The target is a FlgN family protein from Dethiosulfovibrio.

Target sequence: MWSSEIVGVIERQTEAIHRVLSVVVKQREALKEGRLELLKDLLKDMDQAHQEAITAESMRIQVVNKIAESRKCSPTLNELAASGTLEESEAMLKAGKALRAAVESARSEMALLNSLVEENKALNDMLIDEWRRLGGNQSLSSLDLKG

Starting minibinder sequence: EEDEEDDDDVSKYLRKLLLEMKIVSLFLKLIILLKDNGDGDDDDDDDKKKEMKDVMKEYEEAMKEYEKEKKQ

In silico complex, binder last:
């Protein structure tokens, strides 16, 4: 049914984000231990999780747009939930809340990873020196999570 | 909080996360390239310099995209 298709694409995206979170935690641990070979493998895992998350988002957007057009409402989760039964609405809103929580957790973990990198002064100094040698002027310090 | 369009908010947060993933991945790749220069198989600074330049270019592009998403 249309609502389970919406829930399905949201849940697949949440699973992709949970895989991102798992990799980020492992990357932080590997960095703390200086395990460069493990970090290389984890970068491959992160690239895979990133691609899966992009694909899942594209699918979600397509499905949401198609269903919203068919139901003649705005392509938003709130509008789709408002057009369903109580059970359909609760399932869709619960799925959306889970996705938001997964994204928040992944972003929080990335902030911790970035903080660890900044505390590694030797690595930062080397990156800054190489960046200047190569003509880059962008800061490598931290990600802004308060968007 | 004034979330006028909940799907838009989730999409913005997700887009920010995906950019953050890319930026962090590129940053960690730079770290690995720098550490391998000291004790890895790398035997040519020119090859490492080119790879680092390519990664830094991708990083700059991702940061531009991130700043654009932040302002939306």

All structures and outcomes described here were computed rather than measured, so they are plausible but untested predictions.

The first step, I23M, ranked about level with the starting design, which remained the reference, meaning the best design so far. The isoleucine, in the binder's first helix, had rested against L143 in a loop of the target, whereas methionine found no lasting partner. Losing that contact at no clear cost suggested that it contributed little.

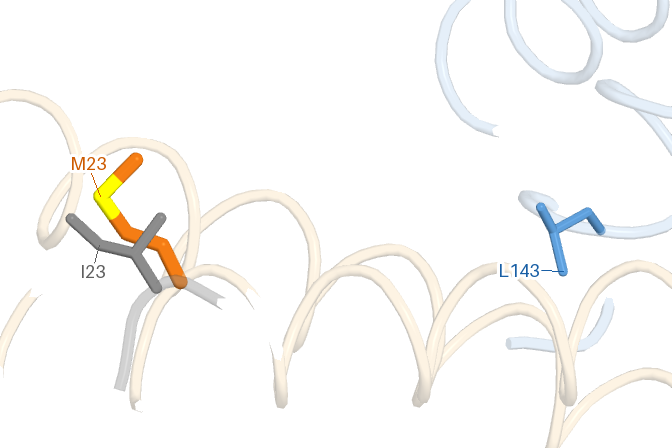
The I23M substitution beside target L143, with the old side chain in gray, the new one in orange and the target in blue. Only one of the repeated predictions is pictured each time, with dashes for its possible hydrogen bonds; the text counts only contacts that most of the models share.

L34Y left the modelled interaction essentially unchanged and was not kept. Leucine at this first-helix position had packed against the target's M126, L127 and E130. The larger tyrosine held M126 and E130 but let go of L127, while elsewhere the binder's K22 settled against target H50. The site seemed to have room for a ring without rewarding one.

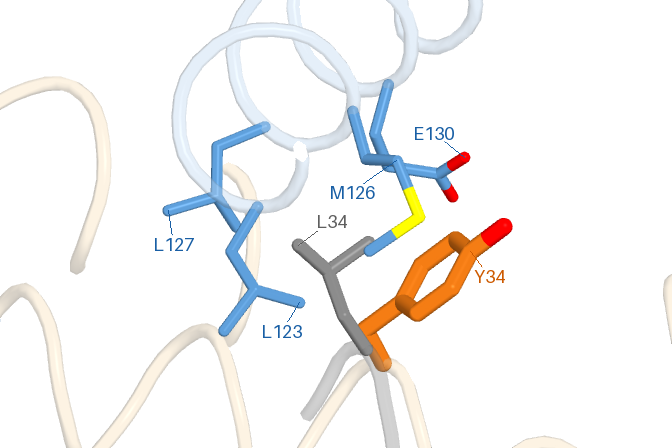
L34Y with target residues L123, M126, L127 and E130.

Reversing a charge with K35E made no real difference to the ranking, so the lysine stayed. It had lain against the target's L36 and L123, and the shorter glutamate reached only L36. Both partners are hydrophobic and would meet the carbon stem of a side chain, which may explain why the charge at its tip mattered so little.

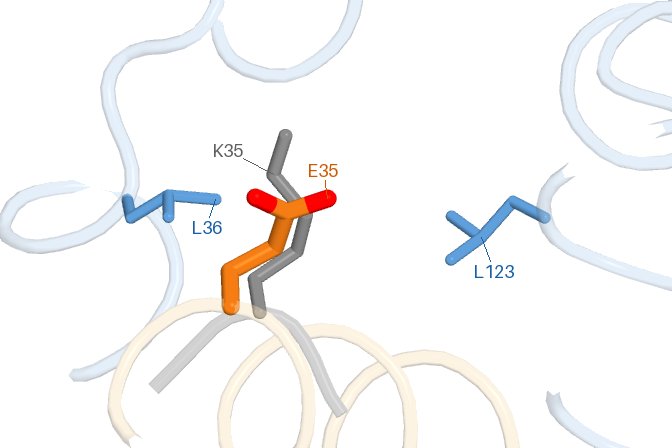
K35E with target residues L36 and L123.

With M56W, in the binder's second helix, the design again ranked alongside the reference and was set aside. Methionine had touched the target's W131 and L134. Tryptophan kept W131 and exchanged L134 for L127 and L140, apparently trading one hydrophobic arrangement for another of similar worth.

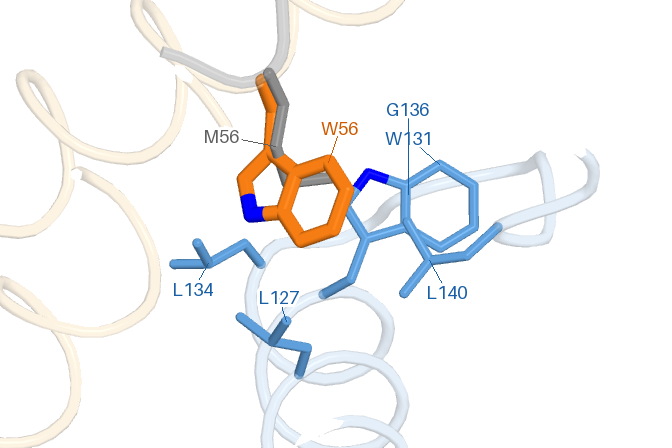
M56W with target residues L127, W131, L134, G136 and L140.

K35R neither strengthened nor weakened the modelled interaction appreciably, and was dropped. Arginine lay against target L36 and L123 just as lysine had. Together with the glutamate result, this suggested that binder position 35 was indifferent among long, charged side chains.

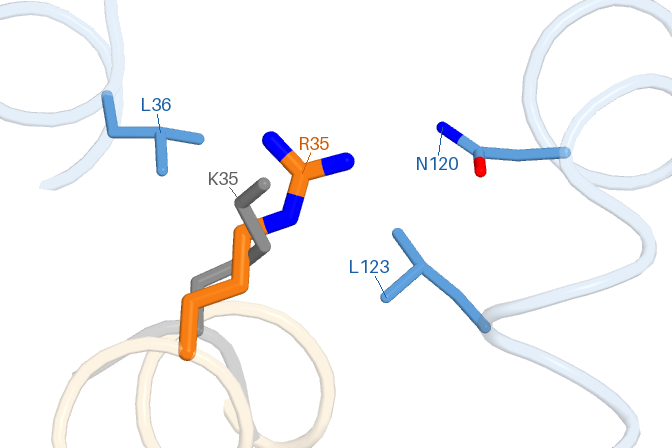
K35R with target residues L36, N120 and L123.

L14I ranked higher and became the new reference. In the binder's first helix, leucine had contacted the target's Q13, I17 and E57. Isoleucine kept Q13 and E57, moved off I17 and met L99 and V103. The two side chains are the same size, but isoleucine branches at the beta carbon, next to the backbone. That shape probably fitted the hydrophobic surface around L99 and V103 more closely.

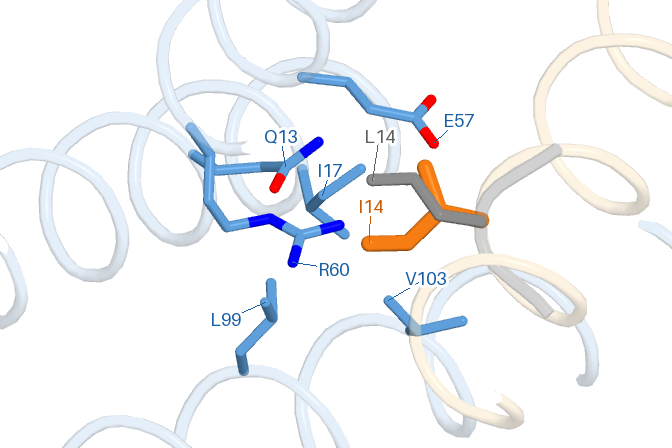
L14I with target residues Q13, I17, E57, R60, L99 and V103.

L17Y made the modelled interaction much weaker and was rejected. The binder's leucine had sat against target A106, R107 and M110. Tyrosine retained these and also reached I17, V20 and V103, while the binder's V10 lost touch with target R100. The wider contact did not explain the outcome, but a rigid ring with a polar hydroxyl may have been awkward in this largely hydrophobic space. Touching more of a target does not necessarily mean fitting it better.

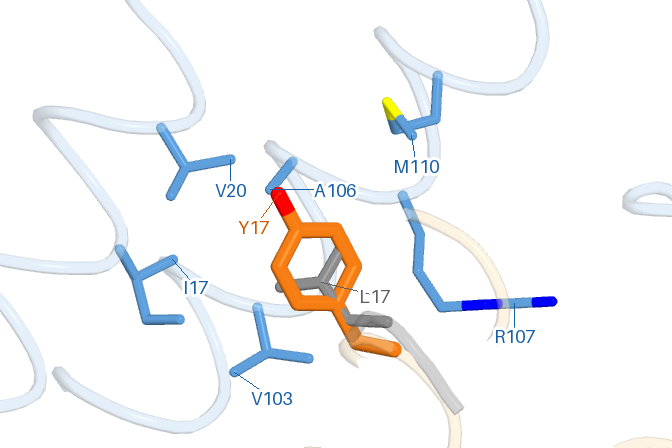
L17Y with target residues I17, V20, V103, A106, R107 and M110.

The ranking held steady with K22M, and the reference kept its lysine. That first-helix residue had only grazed the target's H50, whereas methionine packed against it. An uncharged, flexible side chain can lie comfortably on a histidine ring, but here the added contact seemed too minor to matter.

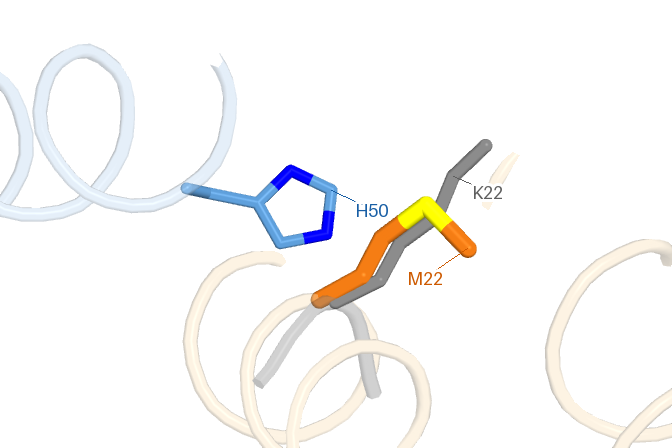
K22M with target residue H50.

S11N produced a comparable modelled interaction and was not adopted. Serine in the binder's first helix had formed a hydrogen bond with target R60, and asparagine did likewise. Each offers an oxygen that can accept a hydrogen bond from arginine, so the substitution probably just preserved the same role.

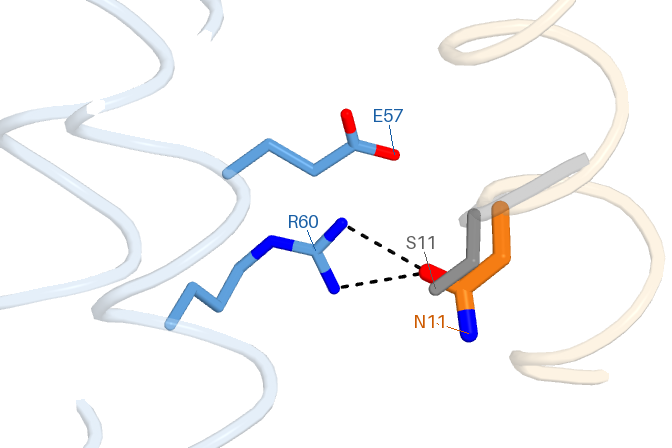
S11N with target residues E57 and R60.

K70L, near the end of the binder's second helix, did not shift the ranking and was left behind. This lysine had formed a salt bridge with target D144 in the starting design, but it had no persistent partner in the current reference. Leucine found none either, so there was apparently little to lose or gain.

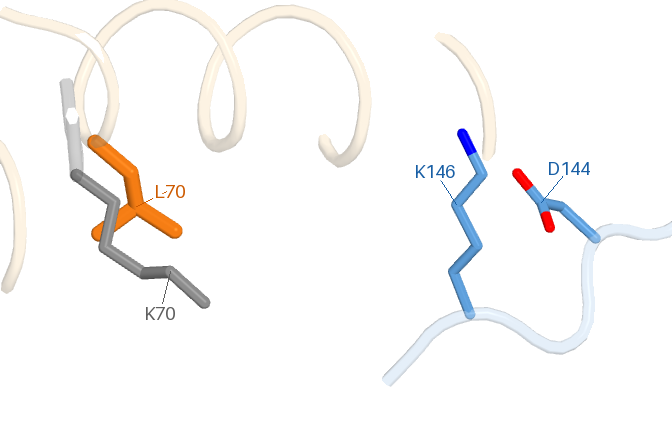
K70L with target residues D144 and K146.

L17H ranked far lower than the reference and was discarded. Where leucine had contacted target A106, R107 and M110, histidine touched V103 and R107. The surroundings shifted too: binder residues V10, I14 and M21 lost target R100, E57 and M46, respectively. In exchange, the binder's M21 met target A106, and its Y13 packed against target V103 and hydrogen-bonded to E104. Since tyrosine had also fared badly, the likeliest reading was that position 17 suited an aliphatic side chain much better than a flat ring bearing polar atoms.

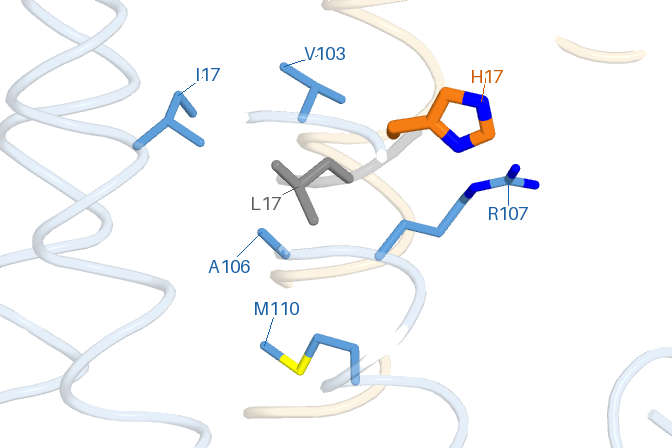
L17H with target residues I17, V103, A106, R107 and M110.

Trimming a first-helix side chain with L30A left the modelled interaction about as strong as before, and leucine was retained. Both residues only brushed the target's L127. Removing most of a side chain tests how much it contributes, and this one seemed to contribute little.

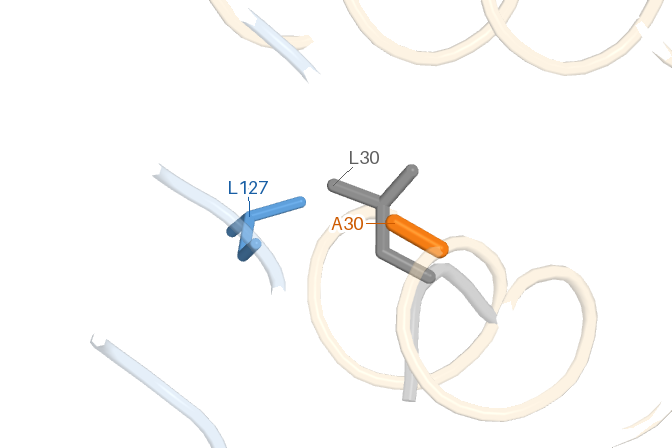
L30A with target residue L127.

D7Q ranked on a par with the reference and did not replace it. Near the start of the binder's first helix, aspartate had packed against target T76 and L77 and hydrogen-bonded to the L77 backbone. Glutamine made no stable contact. Elsewhere, binder K49 gained target L134 and binder V24 lost target M110. The hydrogen bond appeared dispensable, perhaps because water competes readily for polar groups at the edge of an interface.

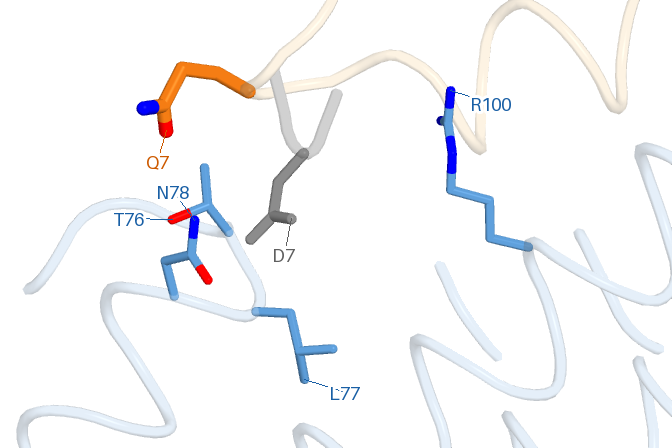
D7Q with target residues T76, L77, N78 and R100.

After M21K, the design ranked far lower, so methionine stayed. From the binder's first helix, it had nestled among the target's V20, M46, A49, H50 and M110. With lysine, the complex could not be predicted with confidence, leaving no new contacts to interpret. Lysine resembles methionine in length and flexibility, but burying its charge among mostly nonpolar residues would cost it its surrounding water, a plausible reason for the drop.

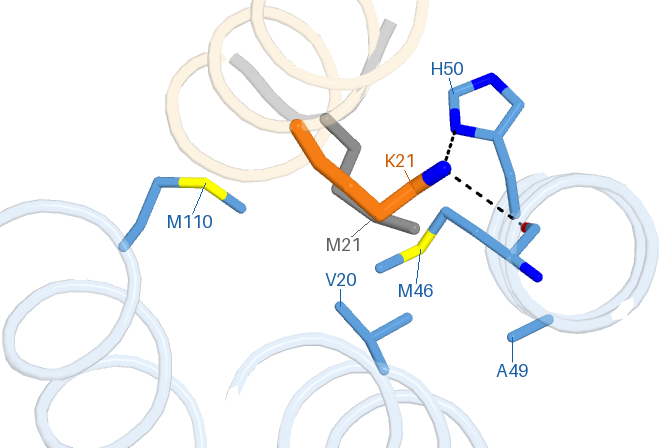
M21K with target residues V20, M46, A49, H50 and M110.

I23V had no appreciable effect on the modelled interaction and was passed over. In this reference the binder's isoleucine had no consistent contact with the target, and neither did valine, although binder L28 slipped off target L43. As with methionine earlier, the choice of hydrophobic side chain at position 23 seemed unimportant.

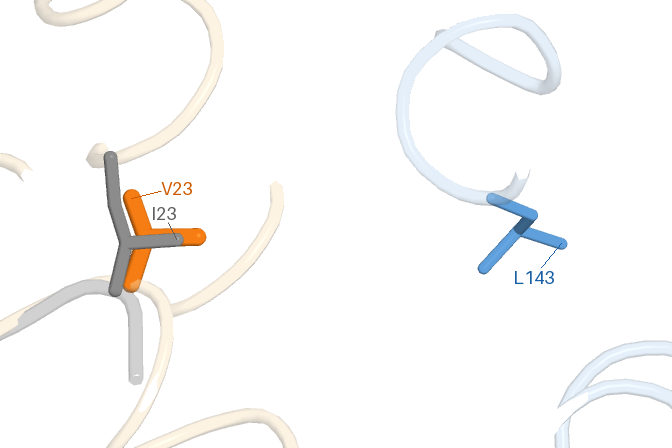
I23V with target residue L143.

I14T ranked much the same as the reference, which kept its isoleucine. That residue had packed against target Q13, E57, L99 and V103. Threonine held on to L99 and formed hydrogen bonds with E57 and R60. Around it, the binder's Y13, L17 and L18 gained target R100, V103 and E57, respectively, while its V10, L18 and M21 lost R100, H50 and M46. Threonine shares isoleucine's beta branch, and at this border between hydrophobic and charged surface its hydrogen bonds may have made up for the lost packing.

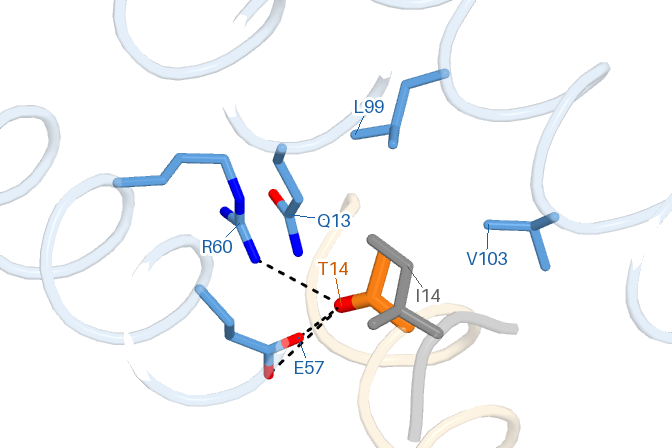
I14T with target residues Q13, E57, R60, L99 and V103.

Removing a charge with E5Q left the ranking where it was, and the substitution was not carried forward. The glutamate, close to the binder's N-terminus, had no regular partner, and glutamine only skimmed the target's N78. The position probably lay too far out to have much influence.

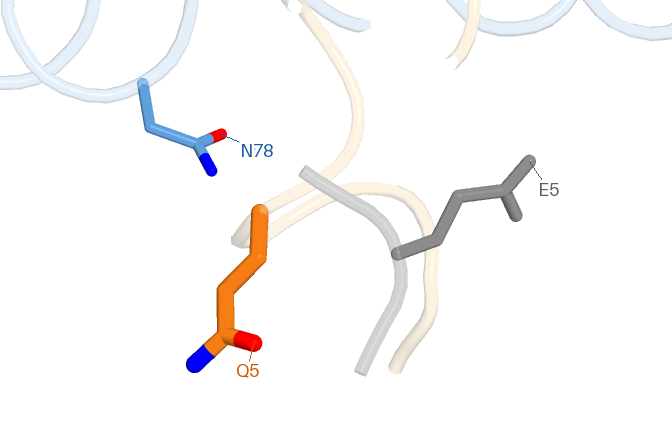
E5Q with target residue N78, showing the old binder laid onto the new pose.

L18F strengthened the modelled interaction, and this design took over as the reference. Leucine in the binder's first helix had packed against target H50, A53 and I54, with a backbone hydrogen bond to H50. Phenylalanine lacked that bond but kept the packing and extended it to E57. Farther along, binder F27 gained target L140 and binder L28 gained target Q27 and L39, while binder V10 lost target R100. The broad, nonpolar ring probably covered this stretch of target helix more fully, and may have helped the rest of the binder's helix settle.

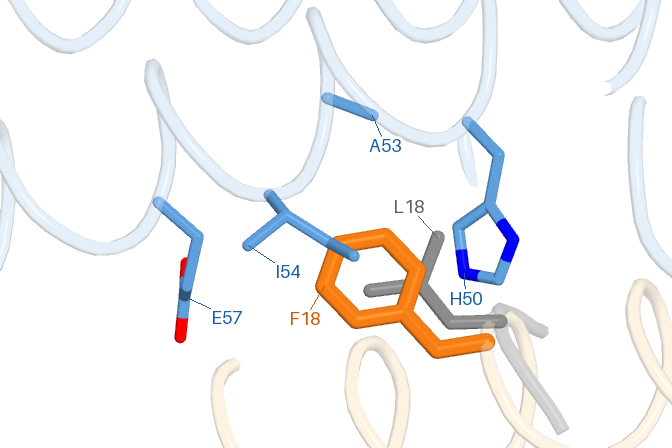
L18F with target residues H50, A53, I54 and E57.

With K16L the design ranked higher and became the reference. Lysine in the binder's first helix had lain against target R107, and leucine did the same, while binder V10 regained target R100. The likely difference was chemical: lysine put a positive charge beside a positive arginine, whereas leucine could pack against the arginine's carbon stem without that repulsion.

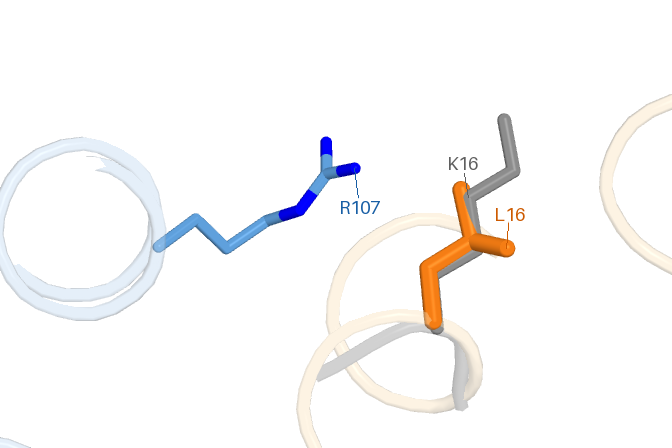
K16L with target residue R107.

The best design overall carried L14I, L18F and K16L. It ranked far higher than the starting design, and its interface was predicted with confidence.

Final minibinder sequence: EEDEEDDDDVSKYIRLLFLEMKIVSLFLKLIILLKDNGDGDDDDDDDKKKEMKDVMKEYEEAMKEYEKEKKQ

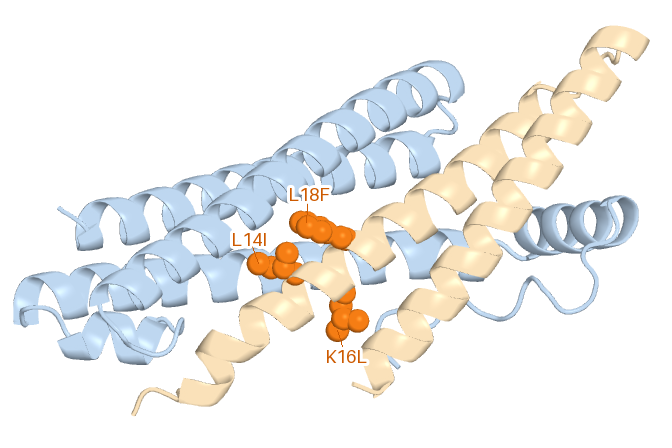
The whole final complex, with the target in pale blue, the binder in pale orange and the side chains that differ from the start as orange spheres.

For this target, the predictions favored a long binder helix with closely fitted hydrophobic side chains. Binder positions 17 and 21 were the most sensitive of those tested, favoring leucine against target A106 and R107, and methionine against target V20, H50 and M110. Position 14 favored a beta-branched residue near target L99, with threonine doing about as well as isoleucine. Position 18 favored phenylalanine across target H50, A53, I54 and E57. Position 16 favored uncharged leucine beside target R107, which also formed a salt bridge with binder E20.

The modelled interface continued through binder V24, F27, L28, I31 and I32, which covered hydrophobic target residues including L39, L43, L113, V117 and L127, and through second-helix residues such as M52 and Y59 around target W131 and L134. These were never substituted, so their preferences remained unknown. Binder positions 5, 7, 11, 22, 23, 30, 34, 35, 56 and 70 tolerated the substitutions tried without benefiting from them. What the predictions argued against was a polar ring at position 17, a buried charge at position 21 and a positive side chain at position 16, next to the target's R107.